# Nanobody edits against a DUF4402 domain-containing protein

This site posed the problem of gripping a surface with few large side chains to hold. The target, a DUF4402 domain-containing protein from an Alphaproteobacteria bacterium, offered strands and loops rich in threonine, serine and alanine, with scattered aspartates and exposed backbone.

Target sequence: MKFTSMKALAFAGALTIGLAMSGTAQAQTENVTATLITSSAITSALVTDMDFGEFLIQHGTDTPTLTLSNDGSIAVTSGGVVDSQVVEITPTISEGGVTVQIPAPGSLDMTSSNLIDFASASLALDIVTYRTASENGQVITTGGVTGVAVPVTVLAGATDEAIAFGGTIDISGTPLDNTHTATFDVTFTYP

Starting nanobody: QVQLQESGGGLVQAGGSLRLSCAASRSIDDGARLNWYRQPPGMQRELVATIKSGGSILYADSVKGRFTISRDRARNTVYLQMNSLKPEDTGVYYCNARWYRPYSEERYDYWGQGTQVTVSS

Backbone model:
């Protein structure tokens, strides 16, 4: 998060012009200030990490994936004859979530970076999806590609927006029993 | 369609080296994950090495420090350098490339036909 400095502009432009002595008119001078306050701060907060839950994984010859939808549902799919075991043990599933706030309704770019993928050779976080009230898409695209700017709109009548995250894990082997984590950053900027 | 063809397998003495090549019939997407698998005699196929799309390289514990996976983009080829070979490294080695159609859930998953590696004591 970066802080944007704010500047107030004040105009002071009183010049007293010397009095003419012919006649009795006097000049009256008033100093009027114009003030403009500007605000552009972006603030954000992590609400929830993505949690795929606990699975039994025994890899066979197929190509299973584990998809957490950004509505909180989870699915196992495979491209071929199903012979891997990918079985949910504990249904403690959560889509990820962040909030972002700006001073007034408007548009932001959300950009991913710094993907640290699973340390297991058997697992890859290949896709991260996002959903807001008005947008959806992939903030991390196929094969873990980061740097894609995607829109986030704070709608009229609001100063904040909730973003839900889902993801797809490619399973290419039997992982060792562990708590497996991958991390990435999201950054908000004005377009 | 992508066709993958492995080569470089053969018979080698324990302690020896081999370099496997996997030629792709056309350019492989930079977002692809590139894998080597092996299937030992009478056992299930297992992952040996991977290049993830972000460039991270990971190995199975049994081969770490002895095997090196690499790619040559100009030649559309993936390599597996296998050093300090042991009899337990014997098996059929398979090249694999996986990626998604951009902005889609459609996944491509291509496999080679395999090449035999036999390590004698």

All structures and outcomes here were computed rather than measured, and real binding may differ. Numbering is sequential along each chain and follows no antibody scheme. Each variant was built on and compared with the template, the best design up to that point.

## Leu58 to Ile, Arg98 to Tyr

Isoleucine in place of Leu58, with tyrosine in place of Arg98, was predicted to weaken binding greatly. In the template, Leu58 in CDR2 rested on target Ala121, and Arg98 in CDR3 formed a salt bridge with target Asp170. The variant had no reliable pose. Losing the charge pair may have mattered, but neither edit was tested alone.

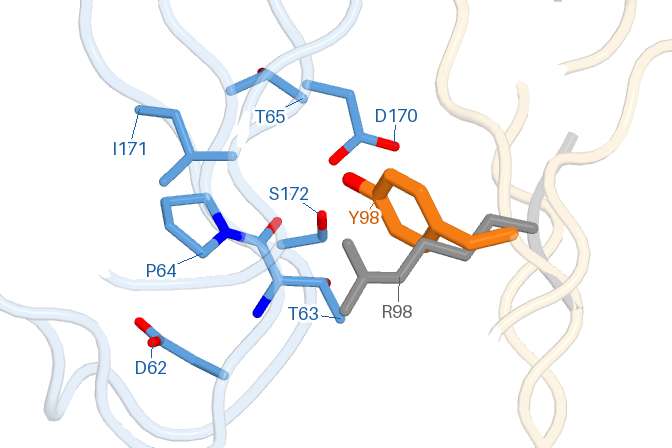
Tyrosine in place of Arg98, laid onto the template's pose near target Thr63, Asp170 and Ser172, with the old side chain gray, the new one orange and the target blue. These views use one predicted model apiece and draw its polar contacts as dashes; the description keeps to bonds found in a majority of the models.

## Arg107 to Lys

Lysine in place of Arg107 gave a large predicted loss. This CDR3 arginine had hydrogen-bonded to both backbone and side chain of target Thr63 and paired with Asp170. Lysine keeps the charge but is shorter and has fewer donors. The variant could not be docked with confidence, leaving the cause uncertain, and the starting design remained the template.

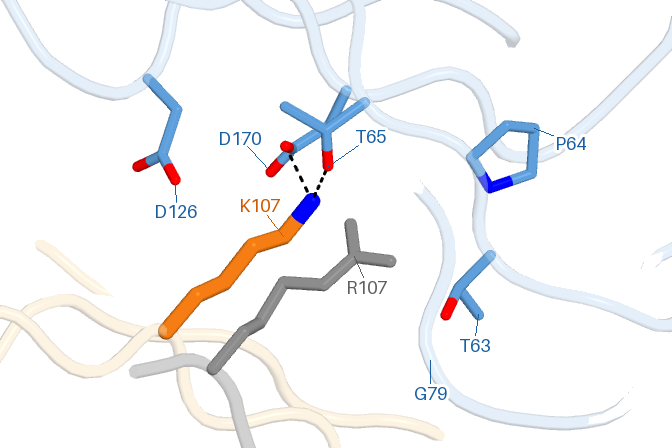
Lysine in place of Arg107, near target Thr63 and Asp170.

## Ser53 to Leu

With leucine in place of Ser53, predicted affinity was higher. The CDR2 serine had hydrogen-bonded to the backbone of target Gly143. Leucine gave up that bond but still lay against the glycine, while binder Arg33 lost contact with target Ala124. Covering the flat glycine loop with a nonpolar group may have outweighed these losses. The variant became the template.

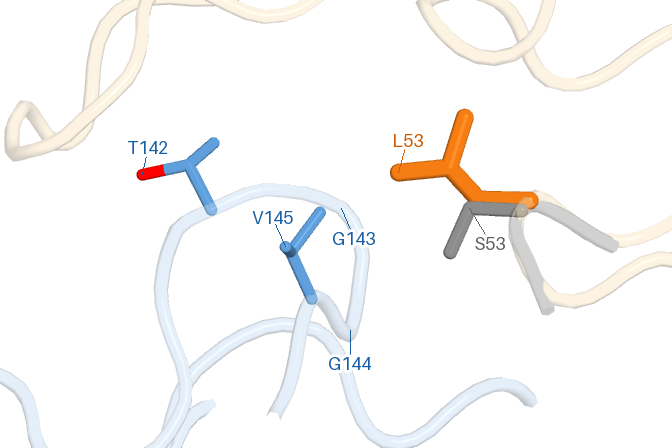
Leucine in place of Ser53, beside target Thr142, Gly143 and Gly144.

## Leu53 to Lys, Leu58 to Tyr

Lysine in place of Leu53 and tyrosine in place of Leu58 made a variant far inferior by the score. The leucines had covered target Gly143 and Ala121, and no dependable pose emerged without them. A charge on the glycine loop or a bulky ring by the alanine could each have been responsible.

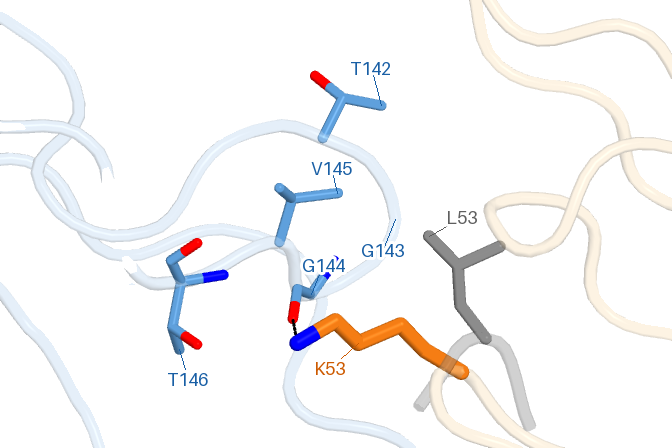
Lysine in place of Leu53, near the target loop from Thr142 to Thr146.

## Ser56 to Gln, Glu105 to Ile

Glutamine in place of Ser56, together with isoleucine in place of Glu105, was expected to enhance affinity. In CDR2, glutamine just reached target Asp117 and Phe118, where serine had made no lasting contact. In CDR3, isoleucine lay on target Ile127 as glutamate had, plausibly a better match for that hydrocarbon side chain. Binder Tyr103 also gained a hydrogen bond to the target's Val148 backbone. Both edits were carried forward, their shares unresolved.

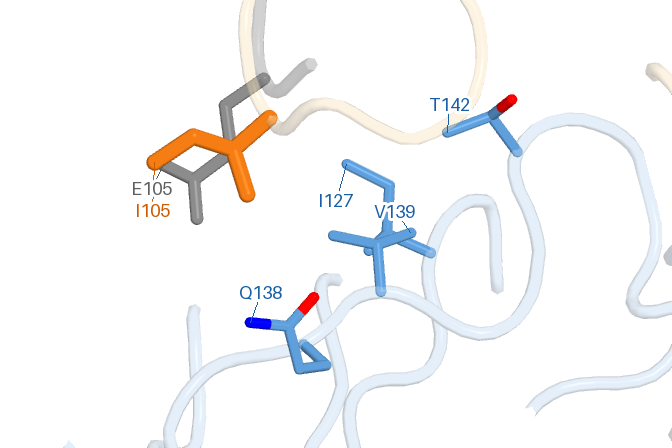
Isoleucine in place of Glu105, near target Ile127, Val139 and Thr142.

## Gly54 to Asp

Predicted affinity was lower with aspartate in place of Gly54. This CDR2 glycine had only grazed target Gly143 and Gly144. Aspartate pressed against target Leu115, Ile116 and Asp117 and hydrogen-bonded to the Asp117 backbone, but it brought two negative charges together. Repulsion probably outweighed the added contact, and binder Arg33 also lost its hydrogen bond to target Ser172.

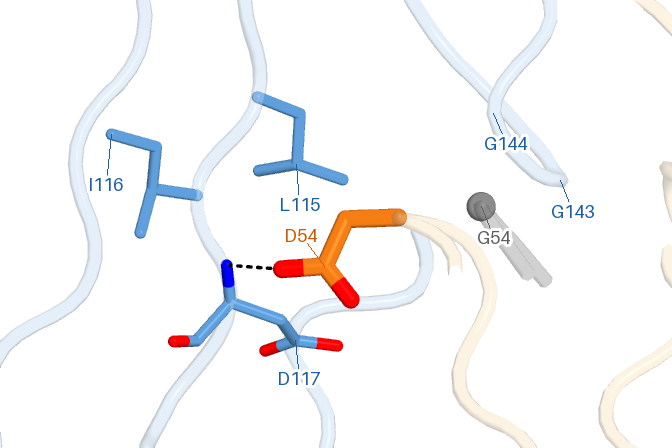
Aspartate in place of Gly54, beside target Leu115, Ile116 and Asp117.

## Asn35 to Ser, Ile105 to Leu

A large predicted loss followed from serine in place of Asn35 and leucine in place of Ile105. Position 35 in CDR1 had no stable target contact either way, and leucine still met target Ile127, so the direct contacts explained little. Elsewhere, binder Tyr37 and Tyr103 lost hydrogen bonds to the target backbone and Thr50 left target Ala121, suggesting a shift in how the nanobody sat.

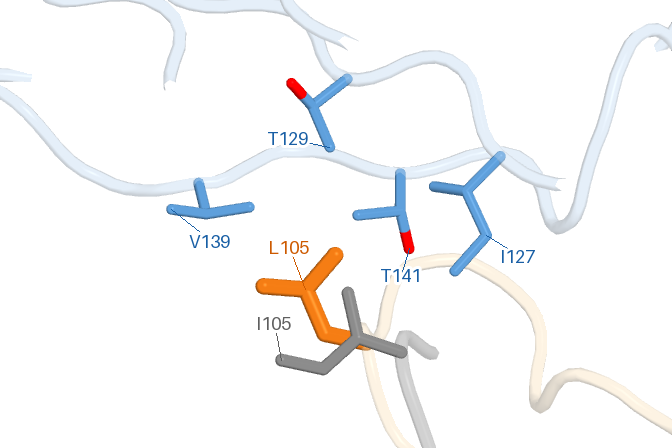
Leucine in place of Ile105, near target Ile127, Val139 and Thr141.

## Arg33 to Tyr, Tyr103 to Asn

Tyrosine in place of Arg33, combined with asparagine in place of Tyr103, was expected to reduce affinity sharply. Arg33 in CDR1 had paired with target Asp170 and hydrogen-bonded to Ser172, while Tyr103 in CDR3 had lain across target Thr141, Gly147 and Val148. The variant found no convincing pose, perhaps because it removed a charge and a broad packing surface at once.

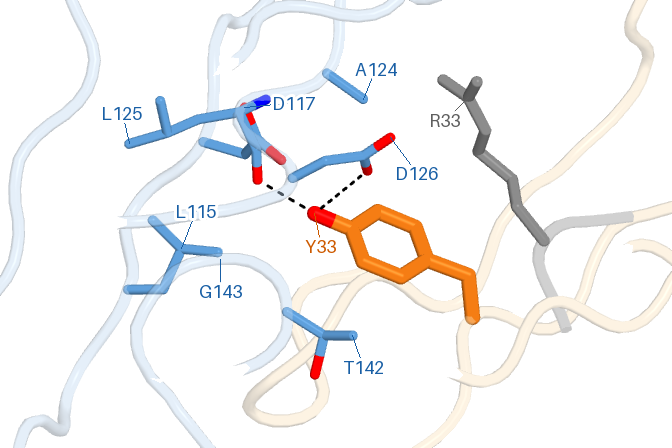
Tyrosine in place of Arg33, near target Ala124, Leu125 and Asp126.

## Leu58 to Ala, Arg107 to Lys

Alanine in place of Leu58, with lysine in place of Arg107, was predicted to strengthen binding. Alanine kept leucine's contact with target Ala121 but released Ala119. Lysine retained the Asp170 salt bridge and the Thr63 backbone bond, losing the bond to the threonine's side chain. Binder Gln56 gained hydrogen bonds to the backbone of target Asp117 and Phe118, although Tyr103 left target Val148.

The smaller residue at 58 may have let CDR2 settle closer. Lysine alone had fared badly in the starting design, so its effect apparently depended on the surrounding sequence. Both edits entered the template.

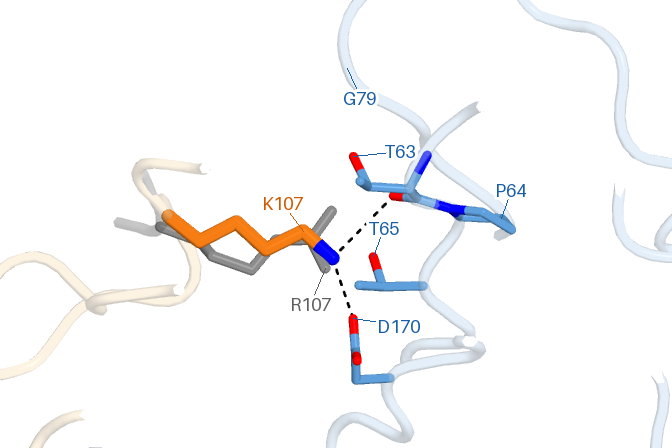
Lysine in place of Arg107, near target Thr63, Thr65 and Asp170.

## Gln56 to Arg

Arginine in place of Gln56 was inferior by the score. It kept the hydrogen bond to the target's Asp117 backbone, lost the one to Phe118, and formed no salt bridge with the aspartate. This loop seemed better served by an amide fitted to its backbone than by an opposite charge.

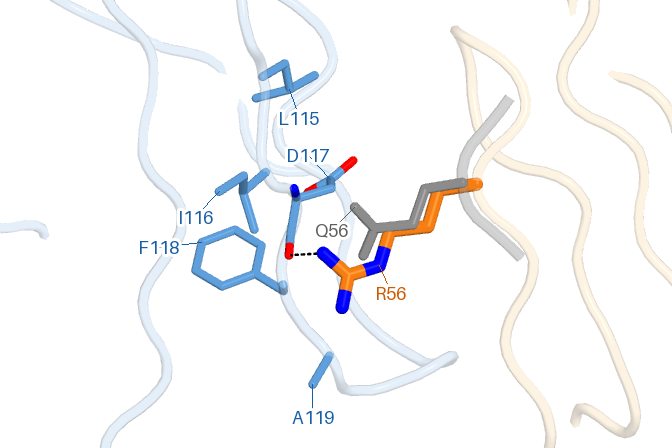
Arginine in place of Gln56, beside target Asp117 and Phe118.

## Arg101 to Lys, Ser104 to Tyr

Lysine in place of Arg101 and tyrosine in place of Ser104 brought a predicted loss. Both CDR3 positions stayed at the fringe: 101 brushed target Thr142 before and after, and 104 skimmed target Ile127 while trading Thr142 for Gln138. Such faint contacts did not account for the result.

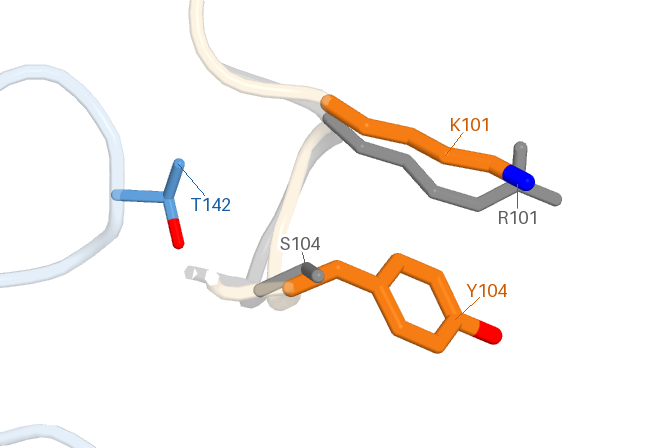
Tyrosine in place of Ser104 and lysine in place of Arg101, with target Thr142.

## Tyr103 to Phe, Asp109 to Leu

Phenylalanine in place of Tyr103, with leucine in place of Asp109, was predicted to weaken binding. Phenylalanine reached target Val148, but the hydrogen bond from the binder's backbone at 103 to target Thr142 disappeared. Leucine, further along CDR3, leaned on target Thr63, which aspartate had scarcely met. The added nonpolar contact apparently did not repay the polar groups given up.

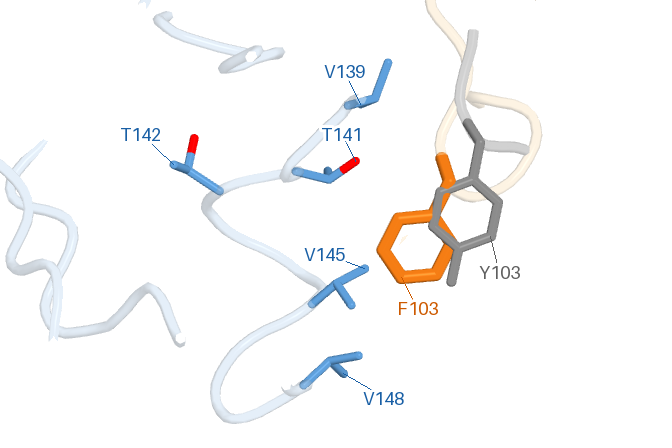
Phenylalanine in place of Tyr103, near target Thr141, Thr142 and Val148.

## Arg33 to Leu, Ala58 to Met

With leucine in place of Arg33 and methionine in place of Ala58, predicted affinity fell. Leucine lay against target Ala124 and Asp170 but could not replace arginine's salt bridge or its hydrogen bonds to the Ala121 backbone and Ser172. Methionine added contact with target Ala119. The lost polar network was a likely cause, though extra bulk at 58 could have contributed.

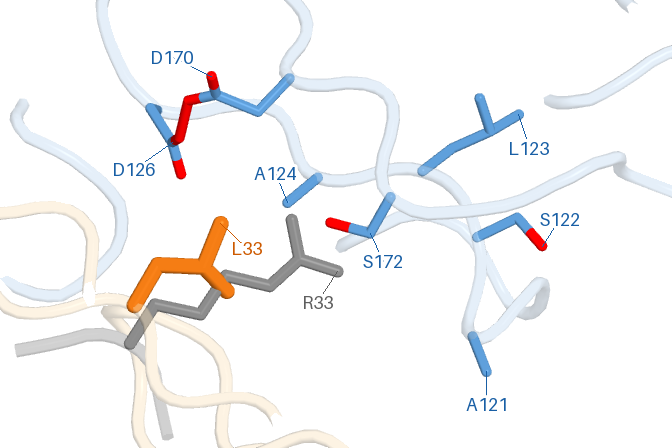
Leucine in place of Arg33, near target Ala124, Asp170 and Ser172.

## Pro102 to Gly

Glycine in place of Pro102 left predicted affinity about the same. The CDR3 proline's faint contact with target Thr142 vanished, as did binder Tyr103's backbone bond to that threonine and Ile105's packing on target Ile127. These contacts seemed dispensable here, but the template was unchanged.

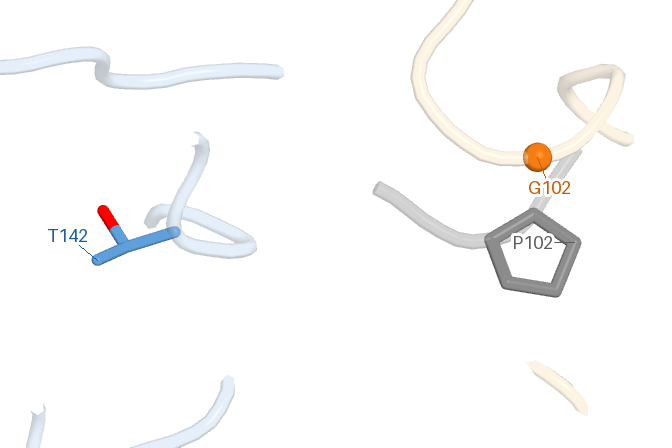
Glycine in place of Pro102, with target Thr142.

## Ala58 to Val, Tyr100 to Ile

Valine in place of Ala58 and isoleucine in place of Tyr100 were together expected to reduce affinity greatly. Valine still touched target Ala121. In CDR3, isoleucine stayed on target Asp126 but lost tyrosine's hydrogen bond to it and the packing on Ile127. Binder Arg33 and Arg98 also lost hydrogen bonds. The missing ring and hydroxyl offered one explanation, and crowding by valine another.

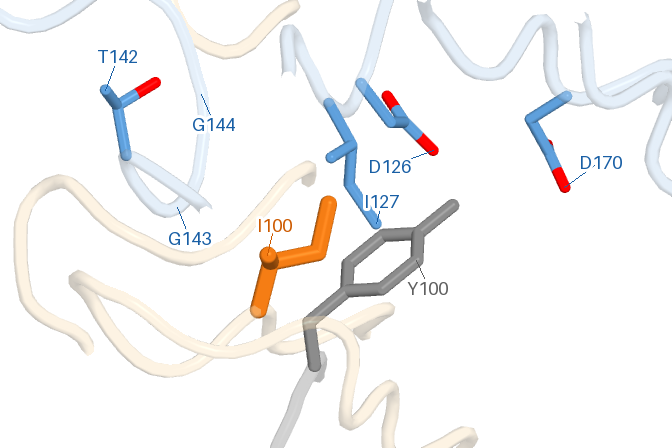
Isoleucine in place of Tyr100, near target Asp126 and Ile127.

## What this target wants from a binder

The best design carried Leu53, Gln56, Ala58, Ile105 and Lys107. It was far superior to the start by the score, and its interface was modelled with moderate confidence.

Final nanobody: QVQLQESGGGLVQAGGSLRLSCAASRSIDDGARLNWYRQPPGMQRELVATIKLGGQIAYADSVKGRFTISRDRARNTVYLQMNSLKPEDTGVYYCNARWYRPYSIEKYDYWGQGTQVTVSS

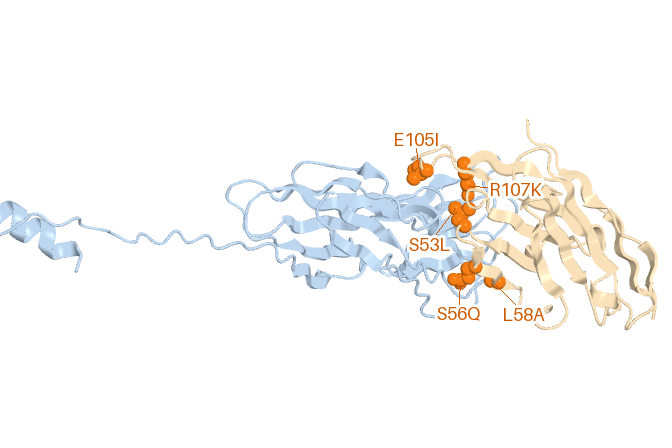
The final complex, with the target pale blue, the binder pale orange and side chains that differ from the start as orange spheres.

The predictions favored positive charges around target Asp170, supplied by binder Arg33, Arg98 and a basic residue at 107, where lysine worked in only one of two backgrounds. They also favored hydrogen bonding to exposed target backbone: binder Lys52 and Gln56 along the loop beginning at Asp117, and framework Tyr37 at Ser172. Binder Tyr100 suited target Asp126 and Ile127 by offering both a hydroxyl and a ring.

Nonpolar side chains were favored at binder positions 53, over target Gly143, and 105, against Ile127. Alanine sufficed at 58, opposite target Ala121, although that position was never edited alone.

The predictions argued against an acid at binder position 54, near target Asp117, and against arginine at 56. Variants that replaced Arg33, Arg98, Tyr100 or Tyr103 all fared worse, though each carried a second edit. Extra contact was a poor guide when it came with a like charge or at the expense of the polar network.